# Designing a nanobody against a Desulfovibrionaceae lipoprotein

The target, a lipoprotein from Desulfovibrionaceae: MSMRARAGLLVVLCLLMGACGYRWQGFDDPAVGSVIGDGSKTLKIDRVEQSSMFPWVPYYLRSLIRDEVNLRKLARWVDSGDADYTMTVRMPSFQIRSYASDAEDVTLLNAATVQLEIVIADGTTGDVVWRSGVVAYSENYENTRESVAIREVLAQAVYRVLDRMQQQDF

The starting nanobody, numbered sequentially along the chain: QVQLQESGGGLVQAGGSLRLSCAASGSTSSIFGMGWYRQAPGKEREFVAAIFDDGDTLYADSVKGRFTISRDNAKNTVYLQMNSLKPEDTAVYYCAVYLRSSSKYAYWGQGTQVTVSS

Predicted starting complex, target first:
């Protein structure tokens, strides 16, 4: 049996093992390139801007960013010590606005709006190497859905900011 | 004004369990969320879990699957069930409540120490 016949059999076996609906393009999908490389670099969140109005929000932003970076394979997290890159999360604006009540003084509609920016710096020199620019996202909601609406606004803003890390012609 | 009474902290071996409680009293009608945070020595305060007025929950990645937050609305009390405890869970745990009408402010408890020995 020739070496080519054995190589052909291995290729067929790999295809059969993929028959479960897919996805060898999903098995080792290389990380889409980003401003910080191919996913092999280390990253640390240096600072998340605090909010006196919603003190849980900076912590939620940290969690959302960590999850999304892991999902997209953009970097390896470091919690303490040195990292190749550091991230600062800015929140220039985070506002809740109520629209007027109905004739019975019942508040009917609110809007949550966030402005978010991520700044990446070199972990050794501290020099800024990239900024996302400000991403704004807003959602209207009824009072009974405030916590859901705020979480959705933050998640969408994070998603869009991290998209910009991957949309470079830099 | 809201007053918070925390309880349930202590010393436990790794792999063990603890249940934290935090009861809110005073002007509680505008509470839309309650949560737990922790701070280890030399570290920033870190989010652990929150539960909102619609019953939805949020967990930090480091505690998902091990910790469960719940609330008793009649008592304005939030609970944190902590299972499979690790030495890295050692911290002062703080209860927090979030108010709709005074959204510029949250109320914080005094903290309760949780120590997990290896």
């Amino acid at each position: 049996m020739s070496m080519r016949a054995r190589a052909g059999l291995l290729v067929v076996l790999c295809l059969l093992m993929g028959a479960c609906g897919y996805r060898w393009q999903g098995f080792d999908d290389p990380a889409v390139g980003s401003v910080i490389g191919d996913g092999s670099k280390t990253l640390k969140i240096d600072r998340v801007e605090q909010s006196s109005m919603f003190p849980w929000v900076p912590y939620y932003l940290r969690s959302l960013i960590r999850d999304e970076v892991n999902l997209r394979k953009l970097a390896r997290w470091v919690d303490s010590g040195d990292a190749d890159y550091t991230m600062t999360v800015r929140m220039p604006s985070f506002q809740i606005r109520s629209y007027a009540s109905d004739a019975e003084d019942v508040t009917l509609l609110n809007a949550a709006t966030v402005q978010l920016e991520i700044v990446i710096a070199d972990g050794t020199t501290g020099d800024v190497v990239w900024r996302s620019g400000v991403v704004a996202y807003s959602e209207n909601y009824e009072n009974t859905r405030e916590s859901v609406a705020i979480r959705e606004v933050l998640a969408q803003a994070v998603y869009r900011v991290l998209d910009r890390m991957q949309q470079q012609d830099f | 004004q809201v007053q918070l009474q925390e309880s349930g902290g202590g010393l436990v071996q790794a792999g063990g369990s603890l249940r934290l409680s935090c009861a809110a009293s005073g002007s509680t009608s505008s509470i839309f969320g309650m949560g737990w945070y922790r701070q280890a020595p030399g570290k920033e305060r870190e989010f652990v879990a929150a539960i909102f007025d619609d019953g939805d929950t949020l967990y930090a990645d480091s505690v998902k699957g091990r910790f469960t937050i719940s609330r008793d609305n009649a008592k304005n009390t939030v609970y944190l069930q902590m299972n499979s405890l690790k030495p890295e869970d050692t911290a002062v745990y703080y209860c927090a409540v979030y108010l709709r009408s005074s959204s510029k402010y949250a109320y914080w408890g005094q903290g309760t120490q949780v120590t997990v020995s290896s």

All structures and binding effects here are computed predictions rather than measurements.

## CDR3 and CDR2

Q: In a word or two, what is the predicted binding consequence of the L99I, Y105F variant?

A: Improvement. In the binder's CDR3, Y105 only grazes target M53, whereas F105 packs against it. Losing the hydroxyl may suit that greasy methionine, though the mutations are not tested separately. Position 99 has no steady contact either way. This variant becomes the parent.

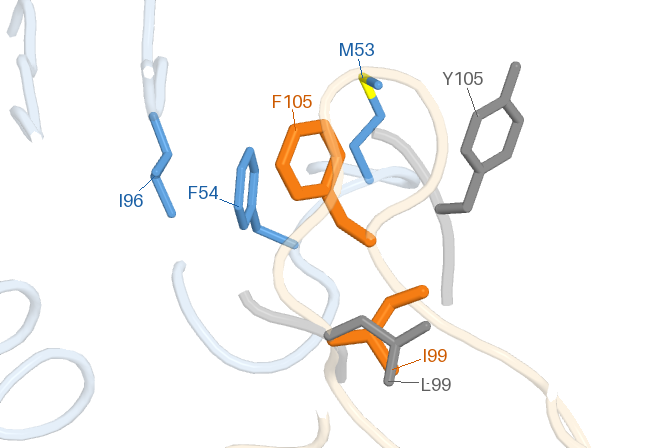
Y105F and L99I near target M53, F54 and I96, with the old binder laid onto the new pose, old side chains gray, new ones orange and target residues blue. Each close-up shows one of several predicted models, with close polar atoms joined by dashes; the discussion ignores those that don't recur across predictions.

Q: If the L58E, Y98D variant were made, would it lose grip on the target?

A: Yes, its predicted grip loosens sharply. In the parent, CDR2's L58 rests on target Y59 and Y60, and CDR3's Y98 on target P55 and W56. The variant has no reliable pose, plausibly because acids are costly to bury against these nonpolar rings. The parent stays.

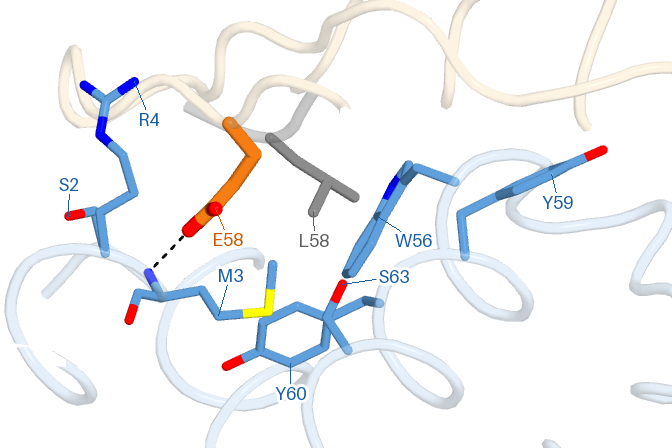
L58E with target W56, Y59, Y60 and S63.

Q: Would D54K hurt the binder's grip on the target?

A: Yes, it is predicted to weaken binding greatly. D54 in CDR2 packs against target V148 and forms a salt bridge with target R151. With lysine, no convincing pose emerges, probably because an attraction to the arginine turns into repulsion. D54 is retained.

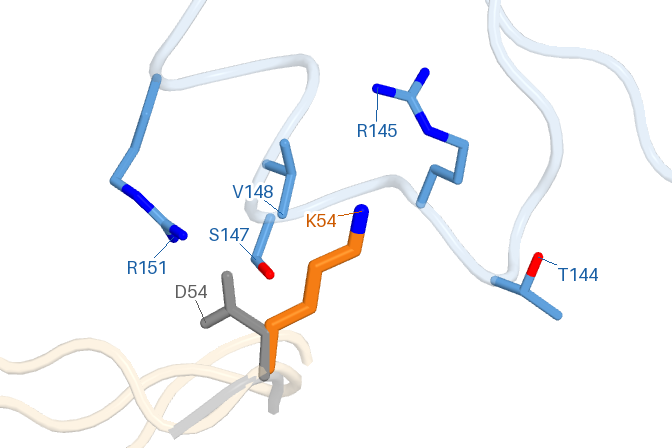
D54K near target V148 and R151, with the variant laid onto the earlier design's pose.

Q: Would dropping the D56Y, Y98F variant from the panel mean missing a better binder?

A: Yes, keep it; it is predicted to bind far better. CDR2's D56 has a salt bridge to target R151, while Y56 packs against both R151 and target Y60. F98 keeps the tyrosine's contacts with target P55 and W56, and binder F52 loses its contact with R151.

A ring that touches both an arginine and a neighbouring aromatic may be worth more than a second salt bridge, but removing the hydroxyl at 98 could matter too. Both mutations join the parent.

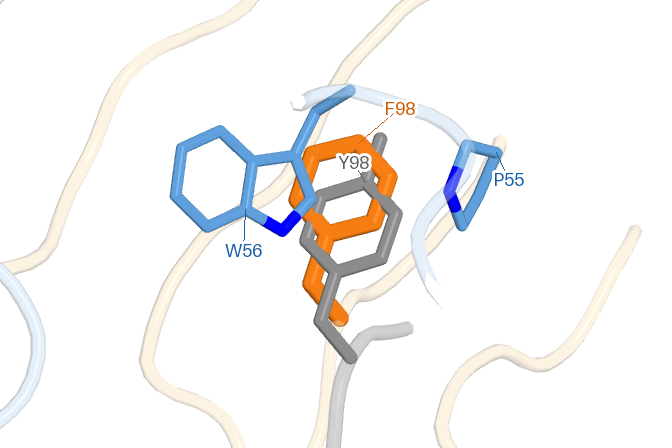
Y98F with target P55 and W56.

## Position 32 in CDR1

Q: Is the F32W, R100K variant predicted to be affinity-enhancing, affinity-reducing or affinity-neutral?

A: Affinity-reducing. F32 lies against target W56 and S147, and tryptophan adds target F54, E146 and I150. In CDR3, K100 preserves the arginine's packing and salt bridge with target E146. The contacts do not explain the decline, and neither mutation is kept.

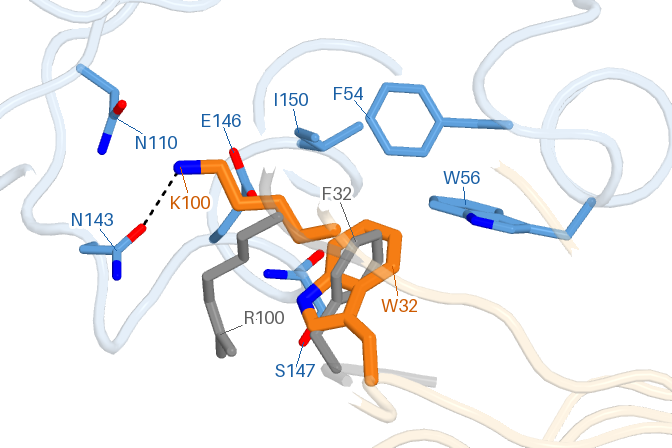
F32W and R100K with target F54, W56, E146, S147 and I150.

Q: How would you sum up the computed effect of F32L with L58V on binding?

A: Decline. L32 meets target F54 and E146 but gives up the phenylalanine's contacts with W56 and S147. The shorter V58 only brushes target Y59, Y60 and S63, where leucine sits firmly against both tyrosines. Either loss of packing could be responsible, and the parent is unchanged.

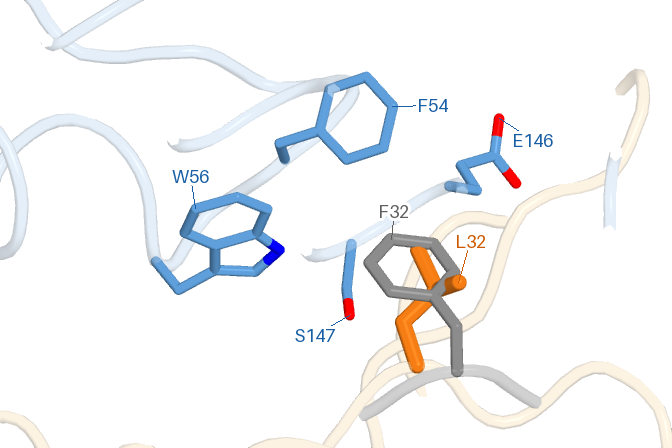
F32L with target F54, W56, E146 and S147.

Q: If F32M were made on its own, would the binder lose grip?

A: No, its modelled grip tightens. Methionine keeps target W56 and S147 and adds F54 and E146. Nearby, binder S101 gains a backbone hydrogen bond to E146, while R100 loses its salt bridge to that residue.

Tryptophan also reaches all four target residues, so reach is probably not the whole story. A slim, flexible chain may settle among them more comfortably. F32M is carried forward.

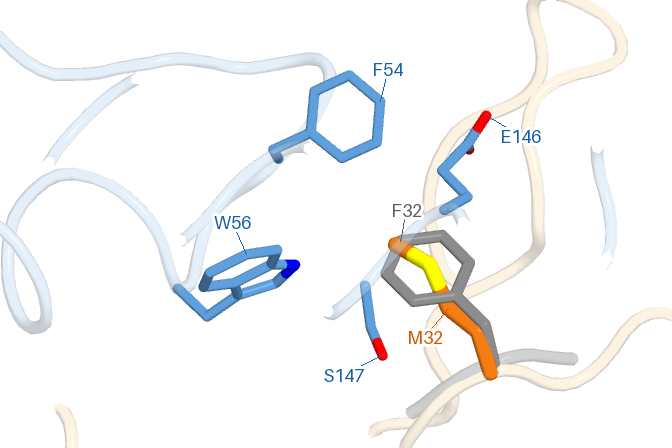
F32M with target F54, W56, E146 and S147.

## Around the target's Y59 and Y60

Q: Would the L58F, S103K variant hurt the binder's grip?

A: No, predicted binding holds about steady. F58 covers target Y59 and Y60, just as leucine does, and CDR3 position 103 has no lasting contact as serine or lysine. Binder F52 picks up target R151 and framework K64 forms a salt bridge with target D67, with no evident net benefit. The parent stays.

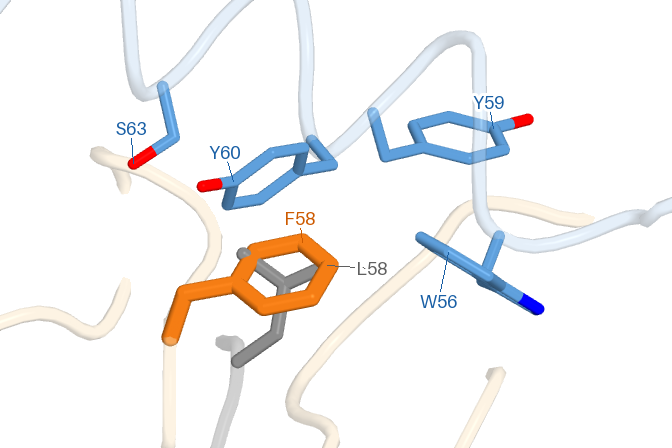
L58F with target W56, Y59, Y60 and S63.

Q: Would leaving out the L58F, K104R variant mean missing a better binder?

A: No, it is expected to bind about the same. F58 again sits on the target's two tyrosines, and the bridge from binder K64 to target D67 reappears. Neither lysine nor arginine at CDR3 position 104 engages the target steadily, so that swap probably matters little. Neither mutation is adopted.

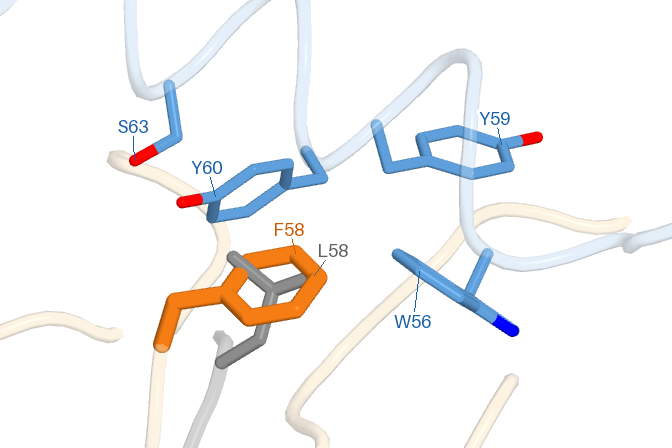
L58F, from the variant with K104R, beside target Y59 and Y60.

Q: How does the prediction categorise M32T with Y56Q: affinity-enhancing, reducing or neutral?

A: Strongly affinity-reducing. T32 loses the methionine's packing on target F54, W56 and E146, and hardly reaches S147. Q56 packs against and hydrogen-bonds to target R151 but lets go of Y60. Binder F52 also trades target S147 for R151. One new hydrogen bond apparently cannot repay so much lost packing, and the parent stands.

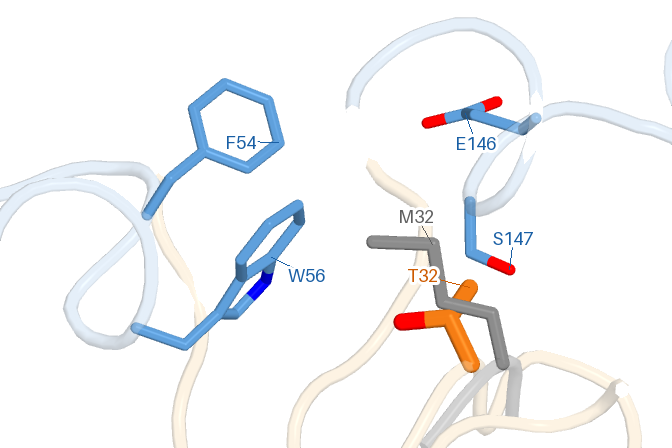
M32T with target F54, W56, E146 and S147.

Q: In brief, what does the Y56I, L58W variant do to predicted binding?

A: A steep decline. I56 loses target Y60 and scarcely meets R151. W58 packs on target W56 and Y60 instead of Y59 and Y60. Binder F52 gains target Y60 and R151, while D54 loses V148. Isoleucine may lack the tyrosine's reach, or tryptophan may crowd CDR2. Both are discarded.

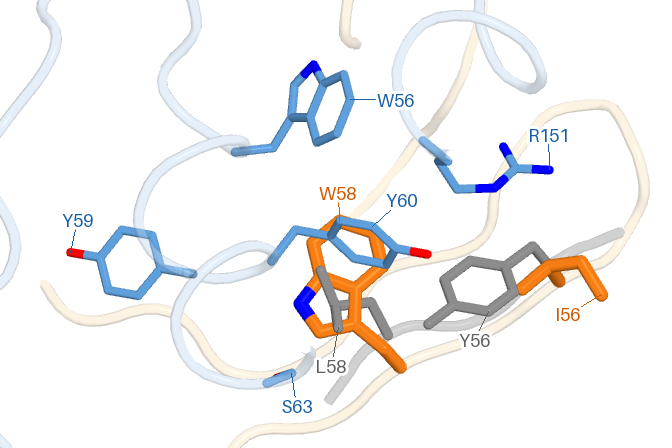
L58W and Y56I with target W56, Y59, Y60 and R151.

Q: If L58F were made alone, would the binder lose grip?

A: No, its computed grip stays about the same. The ring packs on target Y59 and Y60 as leucine does, and binder K64 again pairs with target D67. Leucine seems to supply enough hydrophobic surface already, so the parent keeps it.

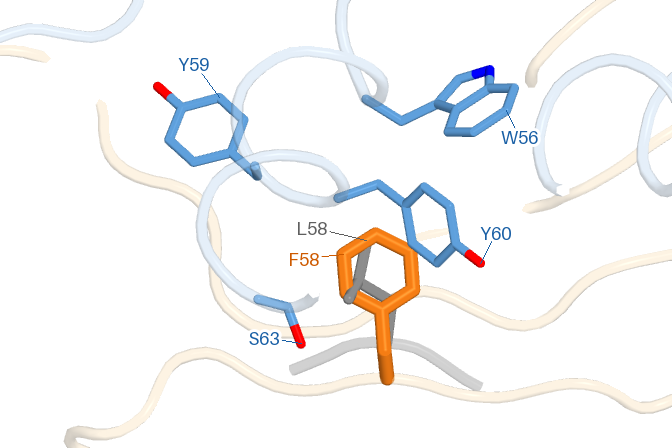
L58F alone, with target W56, Y59, Y60 and S63.

## Around the target's W56, E146 and R151

Q: Would the F98I, R100N variant hurt the binder's grip?

A: Yes, it is predicted to weaken binding severely. I98 holds target W56 but loses P55. The parent's R100 lies along target N143 and E146, whereas N100 just skims E146. Framework Y37 also loses its hydrogen bond to the target's P55 backbone, and binder F105 comes off M53. The smaller side chains may leave CDR3 poorly seated. The parent stays.

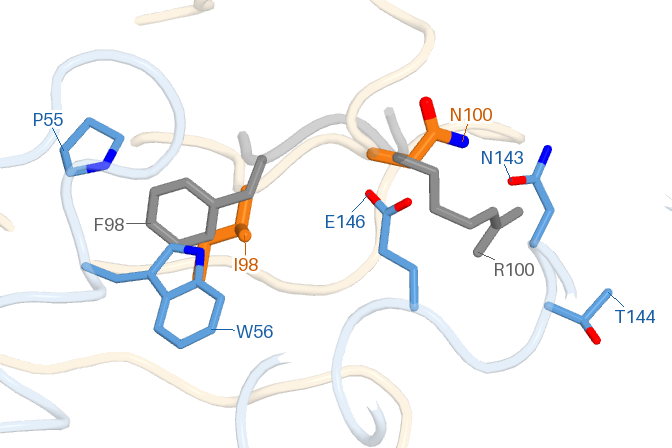
R100N and F98I with target P55, W56, N143 and E146.

Q: Would skipping the F52L, R100S variant mean missing a better binder?

A: No, drop it; modelled binding declines. In CDR2, L52 keeps target W56 but exchanges S147 for R151. S100 loses target N143 and makes only glancing contact with E146, and binder F105 again leaves M53. Serine, like asparagine, may be too short here, though F52L could share the blame.

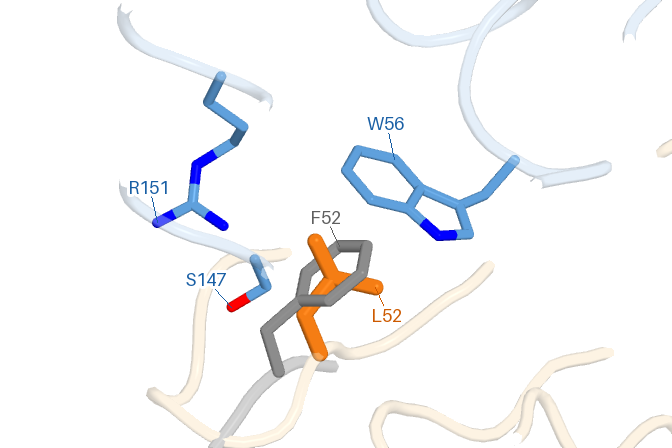
F52L with target W56, S147 and R151.

Q: Is D53Q with R100K expected to enhance affinity, reduce it or leave it alone?

A: Reduce it. CDR2's D53 hydrogen-bonds to target S147, while Q53 finds no steady partner. K100 forms a salt bridge with target E146 and packs on it and F54, but leaves N143. Binder F52 loses S147, and S101 loses its backbone bond to E146. The salt bridge seemingly does not offset these losses, so neither mutation is kept.

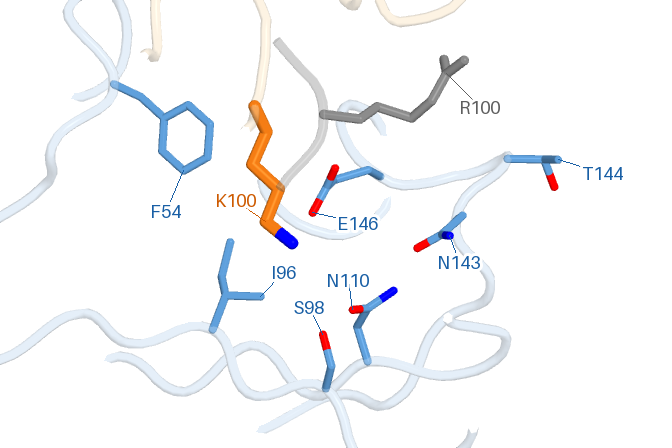
R100K with target F54, N143 and E146.

Q: What is the short verdict on predicted binding for D54A with I99L?

A: A large decline. The parent's D54 engages target V148 and R151, while I99 only brushes E146, and the variant has no dependable pose. Position 99 returns to the leucine of the starting design, which does dock. Together with D54K, that points to the missing aspartate as the likelier cause. The parent stands.

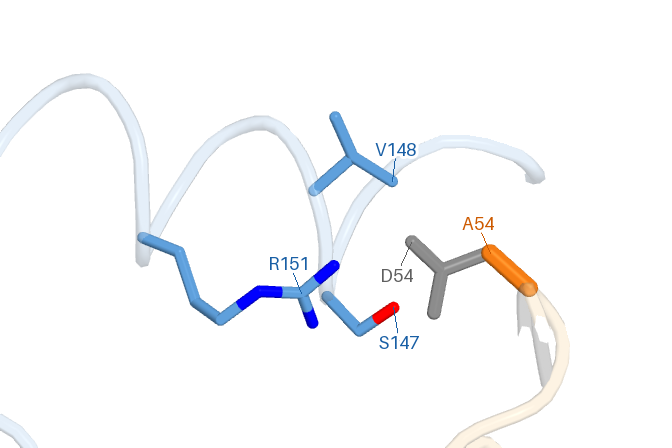
D54A near target S147, V148 and R151, with the variant laid onto the earlier design's pose.

Q: If F52E were made, would the binder lose grip?

A: Yes, its predicted grip loosens greatly. Glutamate forms a salt bridge with target R151 but abandons the ring's packing on W56 and S147. Binder R100 regains its bridge to target E146, yet M32 loses W56, D54 loses V148 and S101 loses its bond to E146. Hydrophobic cover for the target's tryptophan appears to count for more than two added salt bridges. F52 stays.

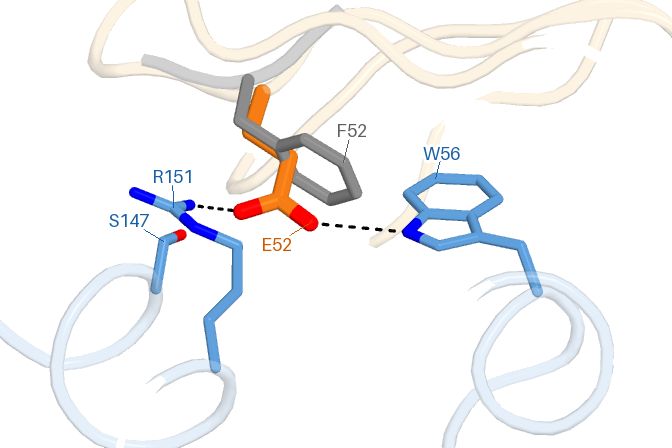
F52E with target W56, S147 and R151.

Q: Would the L58Y, F98N variant hurt the binder's grip?

A: Yes, computed binding is much weaker. Y58 keeps target Y59 and Y60, adds S63 and hydrogen-bonds to the Y59 backbone. N98 hydrogen-bonds to target W56 and the M53 backbone and touches F54, but gives up the ring's packing on P55 and W56.

Elsewhere, binder R45 gains a backbone hydrogen bond to target Y59, while M32 loses W56, Y37 loses its bond to P55 and D61 its salt bridge to R66. Since a ring at 58 is tolerated in L58F, F98N is the likelier cause. Neither mutation is kept.

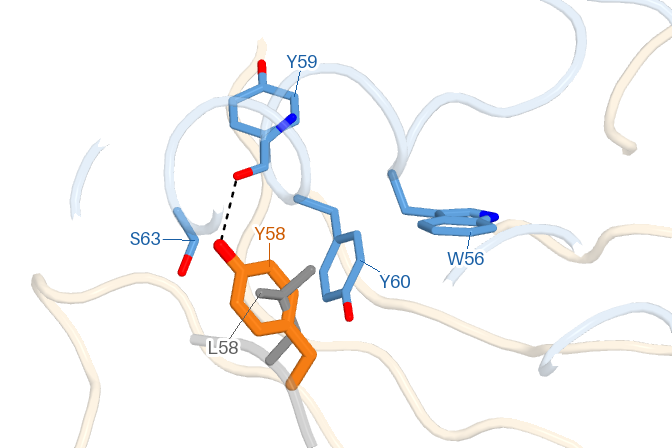
L58Y with target W56, Y59, Y60 and S63.

## What the target wants

The best design carries F32M, D56Y, Y98F, L99I and Y105F. It has a confidently modelled interface and is predicted to bind far better than the start.

Its sequence: QVQLQESGGGLVQAGGSLRLSCAASGSTSSIMGMGWYRQAPGKEREFVAAIFDDGYTLYADSVKGRFTISRDNAKNTVYLQMNSLKPEDTAVYYCAVFIRSSSKFAYWGQGTQVTVSS

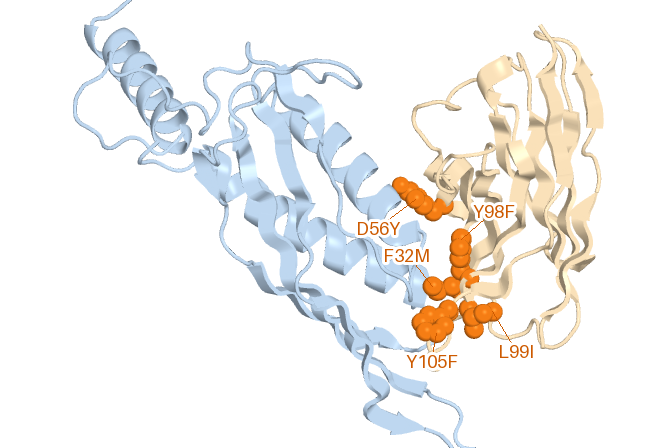
The final complex, with the target pale blue, the binder pale orange and side chains that differ from the start as orange spheres.

The predictions favor hydrophobic cover for the target's stretch from M53 to Y60. Binder M32, F52 and F98 surround target W56, with flexible methionine preferred at 32 and aromatic rings at the other two. Binder F105 meets target M53, Y56 spans target Y60 and R151, and leucine or phenylalanine at 58 covers Y59 and Y60. Framework Y37 and W108 rest on target P55, and F47 on Y59, though none of these three is varied.

Among polar residues, they favor the binder's D54 opposite target R151, D53 at S147 and a long arginine at 100 along N143 and E146. The evidence is firmest for D54, since 53 and 100 change only in paired mutations.

The models argue against removing or reversing the charge at 54, putting an acid at 52 and, less directly, shrinking the side chains at 32, 56, 58, 98 or 100. Above all, they disfavor giving up packing around target W56 in exchange for extra hydrogen bonds or salt bridges.